Designing a minibinder against a C40 family peptidase

The starting design is a helical minibinder of 94 residues, modelled against a C40 family peptidase from Eggerthellaceae, possibly one domain of a larger protein.

Target sequence: MPPSGSVVDFARSQIGVPYEWGGSTPNVGLDCSGLTSWCWQQATGIWIGRTDGAQYSSARWRGPLSEAQPGDVLWTSGHVGICTSAGGGSYIHAPQPGQTVCESSWPQFVCALRW

Starting binder: MSGVSPEELRRMARRLVRRYRRLLAVARRLFSPEEVRDPSDLLRGYILRIRAKRDKISLDEFMYYRQRYENMRRSIRENAEKKGLGEEAARLLR

Here is the predicted structure of the unmutated complex.
Amino acid sequence: MPPSGSVVDFARSQIGVPYEWGGSTPNVGLDCSGLTSWCWQQATGIWIGRTDGAQYSSARWRGPLSEAQPGDVLWTSGHVGICTSAGGGSYIHAPQPGQTVCESSWPQFVCALRW
Amino acid sequence: MSGVSPEELRRMARRLVRRYRRLLAVARRLFSPEEVRDPSDLLRGYILRIRAKRDKISLDEFMYYRQRYENMRRSIRENAEKKGLGEEAARLLR
């Protein structure tokens, strides 16, 4: 039985993991879309795509941030994160090389994606 | 992009750092210290990482930081607009 938990629970479990360019290995190193794809795979069994572009293309629903729910992928071209509050006001992401997976509230995304 | 020489890429990266520094200064001017903490930390991190690469920055890395610059610039403009500071932001980011 895979571990149970929400997409957000899996994202929280990765706080502190180093950003790694091209990283998709939980607890070792993740890039932005490596984090989101792993979280969705673990929580739902759905493979959402390896890159931010693939995730955008495969999403079953794309909507405004005002409709974002915890667990949605927040998206802008070149970056993604996991929504942690309704409306997209907070999220967990792998921000950049030299930093670790962390929470943020700075508005930088343009839409929400869901599967 | 196979036509970009290492020397050209270094010049592009230095120019990008200057744009990041300007963007950081603009953000600090438009927003209170509390409002701007997270974007300030991100922008400083980008500046440090690009500079740490010196002449070793790859084109893929450069394009990543260039895209991040555009995203941050847009977000600062949009957040300034929400505060009624849109025209000031547009002028400062010209």

The binder rests its second and third helices on a site made mostly of loops. Helix 2 runs along the target's Q96, P97 and G98, while helix 3 passes the target's W21, S77, H79 and Q108. The binder's F31, P39, I76 and N79 gather around the target's W106.

All structures and effects here are computed, so each outcome reflects a prediction and not an assay. Every design is compared with the template, the best design up to that point.

1. In helix 2, the backbone of L42 hydrogen-bonds to target Q96, and R49 bonds to the backbone of target P97 and G98. Can I order L42→F + R49→Y without worrying about losing binding? Yes, binding is predicted to improve. F42 keeps the backbone bond and meets target H93, while Y49 lies against target P97, which the binder's Y64 leaves. Aromatic rings suit histidine and proline surfaces, which may explain the gain, though neither substitution can be credited alone. Both enter the template.

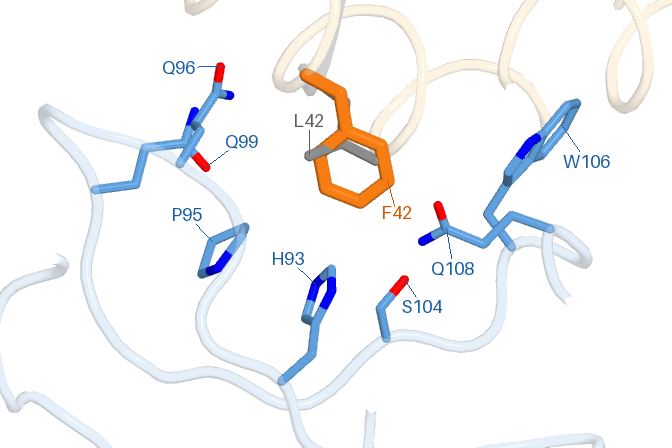
L42→F is shown near target H93, P95 and Q96, with the old side chain gray, the new one orange and target residues blue. In every panel, a dashed line is a polar contact in that particular model; the discussion ignores those that don't recur across predictions.

2. In helix 3, M72 grazes target W106 and Q108, and I76 rests on that same tryptophan. Is M72→E + I76→Q harmful or helpful to the complex? Very harmful, by prediction. The model no longer places the binder reliably. Two polar side chains probably make poor cover for the tryptophan ring, although their shares of the loss cannot be separated. The template stays.

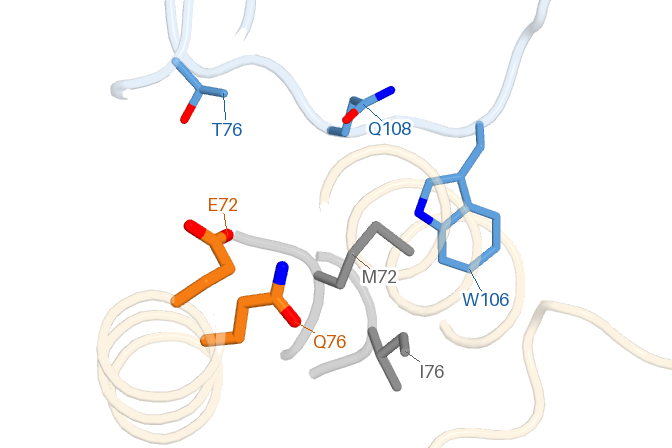
M72→E + I76→Q is laid onto the earlier design's pose, beside target T76, W106 and Q108.

3. G45, in helix 2, makes only faint contact with target Q96 and Q99. Does G45→T weaken or strengthen binding? It weakens predicted binding, so glycine stays. T45 presses against target Q96, G98 and Q99, and the binder's F42 and Y64 gain contacts, while its Q67 stops resting on target S77. A branched side chain may crowd the place where the helix passes this loop, so more contact need not mean a better fit.

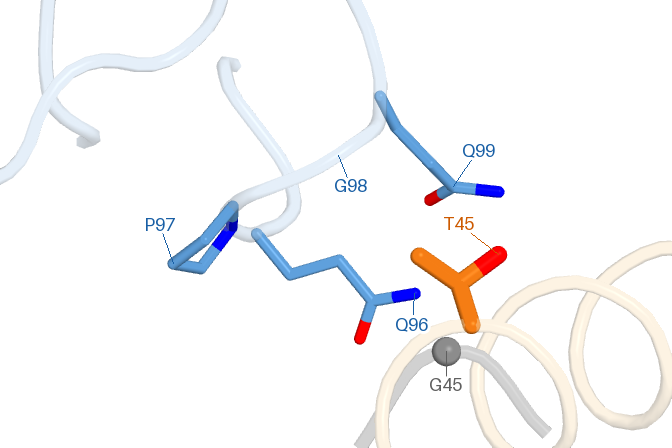
G45→T is shown beside target Q96, P97, G98 and Q99.

4. D60, in helix 3, only brushes target W21. Does D60→N disrupt the binder's association with the target? No, the modelled association is about the same. N60 is just as marginal a neighbor of the tryptophan, suggesting that the negative charge matters little here. The substitution is not kept.

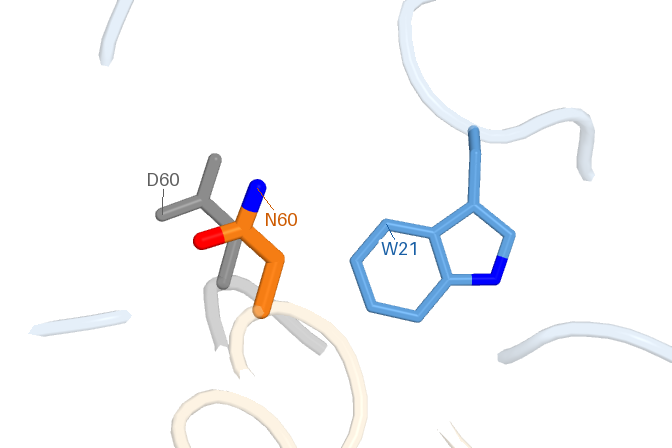
D60→N is shown with target W21.

5. Would the binder bind better or worse after D60→E, which lengthens that same acid at the fringe of target W21? Neither, predicted binding is similar. The extra carbon lets E60 lie against the ring, but to no clear benefit, perhaps because the binder's E61 and Y64 already cover it. D60 remains.

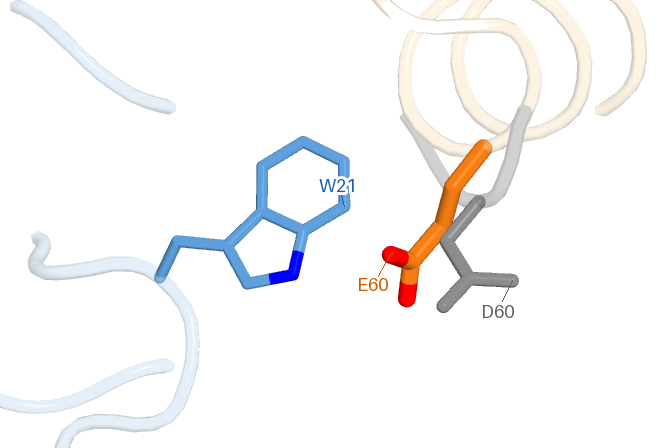
D60→E is shown with target W21.

6. Y46, in helix 2, leans on target Q96 and hydrogen-bonds to it through its own backbone. Can I order Y46→Q without risking binding? Yes, the predicted improvement is large. Q46 keeps the backbone bond and adds a side-chain bond to target Q96, a natural pairing since each amide can both donate and accept.

Elsewhere, the binder's F42 moves from target H93 to Q96, and its Y64 settles against target G78 and bonds to that backbone. The binder's R68 loses a bond to target H79, and its I76 leaves target W106. The amide pairing and this reseating may both contribute. Q46 joins the template.

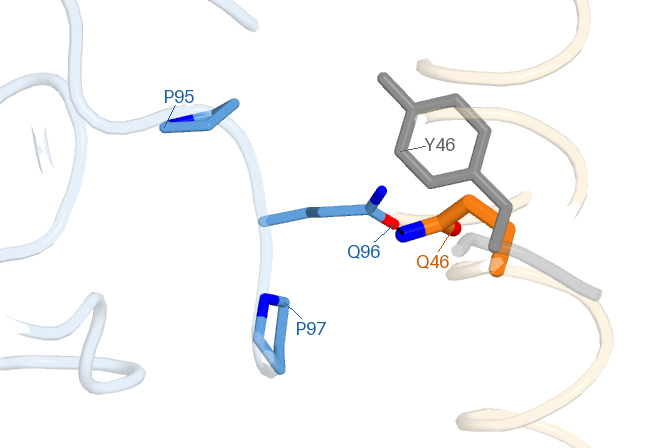
Y46→Q is shown beside target P95, Q96 and P97.

7. R68, in helix 3, lies along target H79 and hydrogen-bonds to the backbone of target P95. Is R68→Q harmful or helpful? It is predicted to be very harmful. Q68 bonds to the backbone of target G78 instead, and the binder's Y64 loses its hold on that glycine. New bonds to target Y19 and Q99 elsewhere do not compensate. Arginine's reach and flat, charged tip probably let it span H79 and P95 as glutamine cannot. R68 stays.

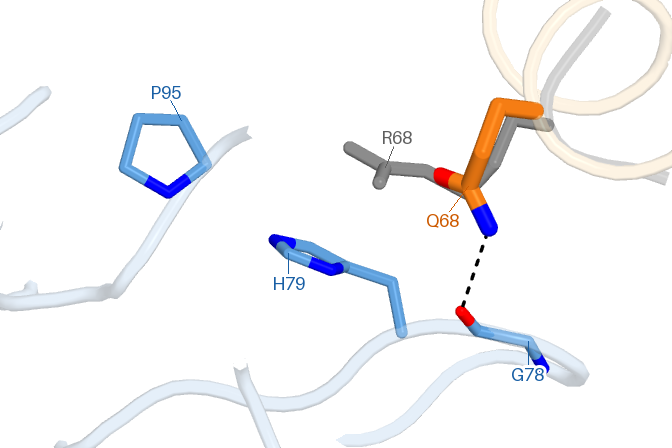
R68→Q is shown among target G78, H79 and P95.

8. F42 rests on target Q96 and bonds to it through its backbone, while Q67, in helix 3, bonds to target S77 and lies against S77 and G78. Does F42→M + Q67→Y weaken or strengthen binding? It greatly weakens predicted binding. M42 shifts to target H93 and P95 without the backbone bond, and Y67 finds no lasting partner. Both helices give up a hydrogen bond, so either substitution could be responsible. Neither is kept.

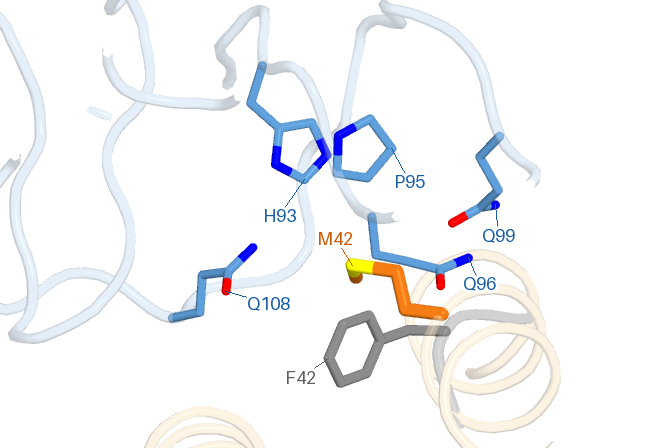
F42→M is shown near target H93, P95 and Q96.

9. D38, early in helix 2, hydrogen-bonds to target S104. Does D38→N disrupt the association? Yes, severely in the prediction, which no longer settles on a dependable binding position. Asparagine is nearly the same size but neutral, and a weaker acceptor for a serine hydroxyl, so the charge itself probably matters. D38 is retained.

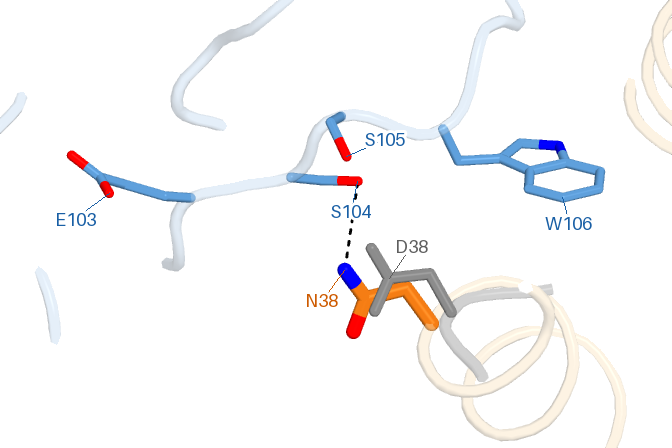
D38→N is shown near target E103, S104, S105 and W106.

10. R68 spans target H79 and P95, and M72 now sits firmly against target W106. Would the binder bind better or worse after R68→Q + M72→Y? Worse, the model suggests. Q68 again bonds to the backbone of target G78, which the binder's Y64 again releases. Y72 keeps contact with target W106, and the binder's I76 regains it. The loss is smaller than with R68→Q alone, so tyrosine may offset some of it in this setting. The template is unchanged.

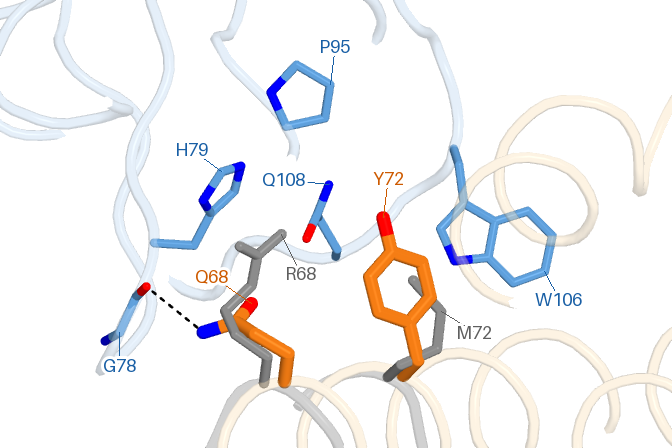
R68→Q + M72→Y is shown with target G78, H79, P95, W106 and Q108.

11. E35, at the start of helix 2, has only glancing contact with target W106. Can I order E35→D without losing binding? No, predicted binding drops sharply. D35 is just as loosely associated with the tryptophan, and the contacts do not explain the result. Aspartate is generally less comfortable within a helix, but that is only a possible cause. E35 stays.

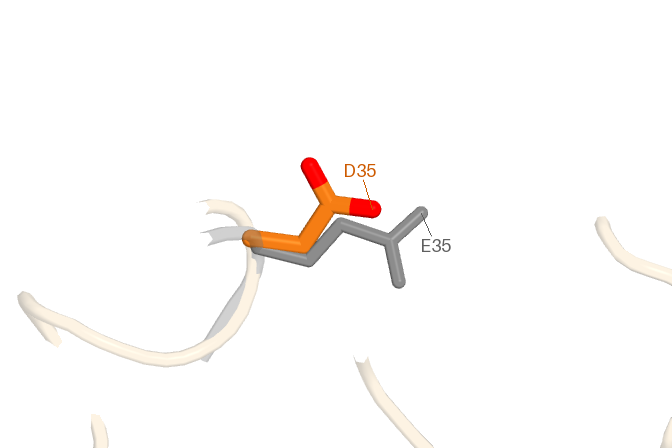
E35→D is shown with no target residue close enough to be drawn.

12. Y64, in helix 3, lies against target W21 and G78 and hydrogen-bonds to the G78 backbone. Is Y64→F harmful or helpful? Very harmful, according to the model. F64 keeps target W21 but trades G78 for P97, and the binder's Q46 loses its backbone bond to target Q96. The missing hydroxyl probably held the ring in place and helped seat the whole binder. Tyrosine is kept.

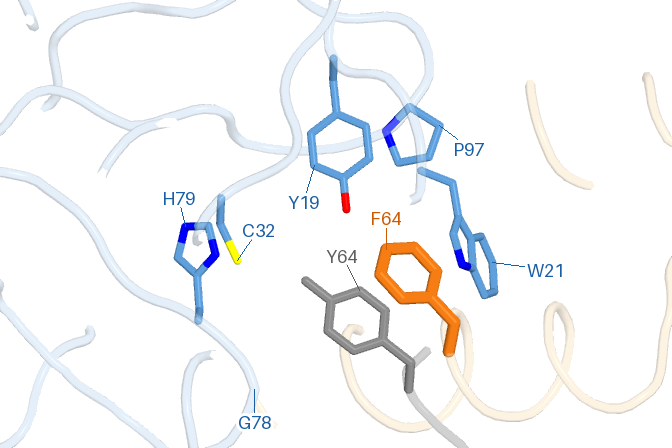
Y64→F is shown among target Y19, W21, G78, H79 and P97.

13. G45 now makes just a light contact with target Q96. Does G45→Y weaken or strengthen binding? It greatly weakens the computed interaction. Y45 merely skims the target from Q96 to Q99. The binder's D41 and Q46 lose their backbone bonds to target Q96, and its E61 leaves target W21. As with threonine, added bulk seems to spoil the helix's fit against the loop. Glycine remains.

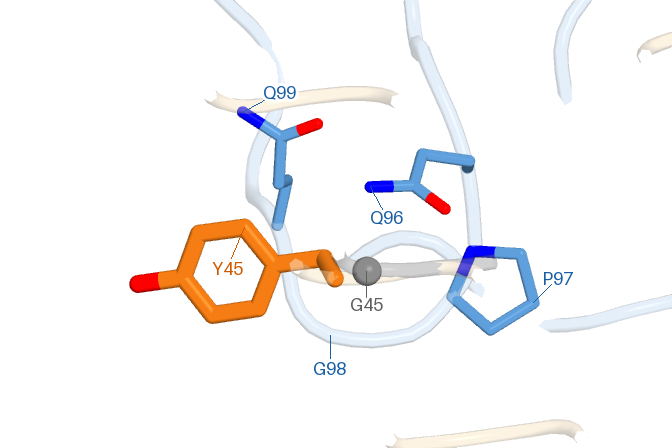
G45→Y is shown beside target Q96, P97, G98 and Q99.

14. Y65, in helix 3, sits at the margin of target W21 and P97. Does Y65→R disrupt the association? No, association is predicted to improve. R65 lies against target P97, although the binder's Q67 stops resting on target S77. The long, flexible side chain may reach a proline surface that the rigid ring could not. R65 enters the template.

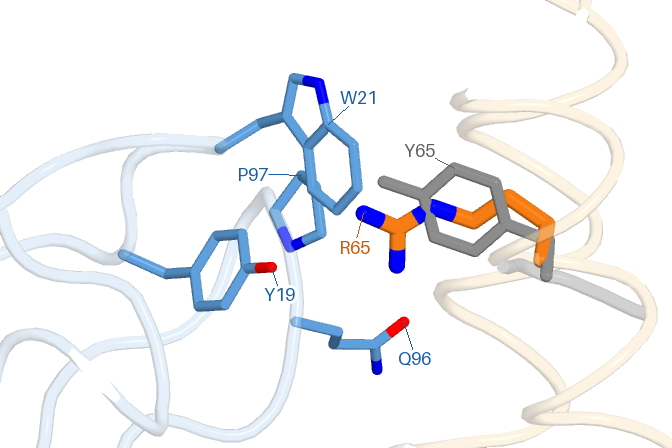
Y65→R is shown near target Y19, W21, Q96 and P97.

15. M72 rests against target W106. Would the binder bind better or worse after M72→F? Much worse, by prediction. F72 still meets the tryptophan, and the binder's Q67 regains its close contact with target S77, so the contacts offer no explanation. Since tyrosine seemed to help alongside Q68, the result is no general rule against rings here. M72 stays.

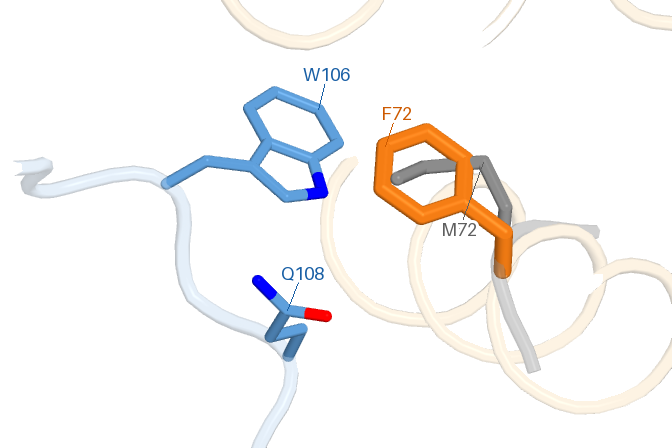
M72→F is shown beside target W106 and Q108.

16. R68 still lies along target H79 and bonds to the backbone of target P95. Can I order R68→V without worrying about binding? No, predicted binding falls steeply, and the binder's placement becomes uncertain. Valine is short and has no side-chain donor, so, like glutamine, it probably cannot replace arginine's bridge. R68 is retained.

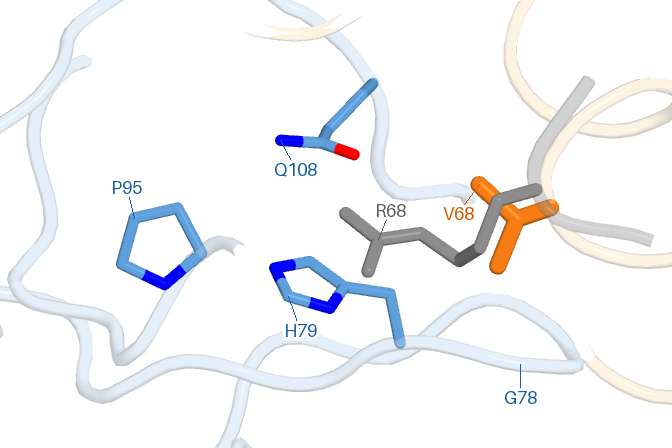
R68→V is shown with target G78, H79, P95 and Q108.

The best design overall is number 14, which carries L42→F + Y46→Q + R49→Y + Y65→R. It is predicted to bind far better than the starting design, with a confidently modelled interface.

Final binder: MSGVSPEELRRMARRLVRRYRRLLAVARRLFSPEEVRDPSDFLRGQILYIRAKRDKISLDEFMYRRQRYENMRRSIRENAEKKGLGEEAARLLR

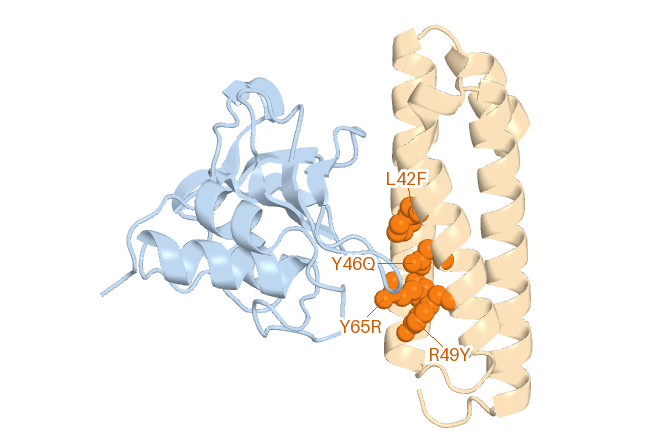
The whole final complex shows the target in pale blue, the binder in pale orange and the side chains that differ from the start as orange spheres.

The predictions favor a binder that fits closely around the target's Q96 and P97. In helix 2, that means glutamine at 46 to pair with target Q96, and glycine at 45, where both larger residues fare worse. F42 and Y49 are favored as a pair, and R65 joins Y49 against target P97.

In helix 3, the predictions favor tyrosine at 64, with its hydroxyl bonded to target G78, and arginine at 68 to bridge target H79 and P95. The binder's Q67, N71 and R74 supply hydrogen bonds to target S77 and T76, though none is tested alone. Around target S104 and W106, they favor aspartate at 38, glutamate at 35 and methionine at 72, with the binder's F31, P39, S75 and N79 completing the tryptophan's surroundings.

The changes to avoid are bulk at 45, a shorter side chain at 68, phenylalanine at 64 or 72, and polar residues at 72 and 76 together. Even modest swaps at 35 and 38 carry large predicted costs, whereas position 60 accepts aspartate, asparagine or glutamate about equally.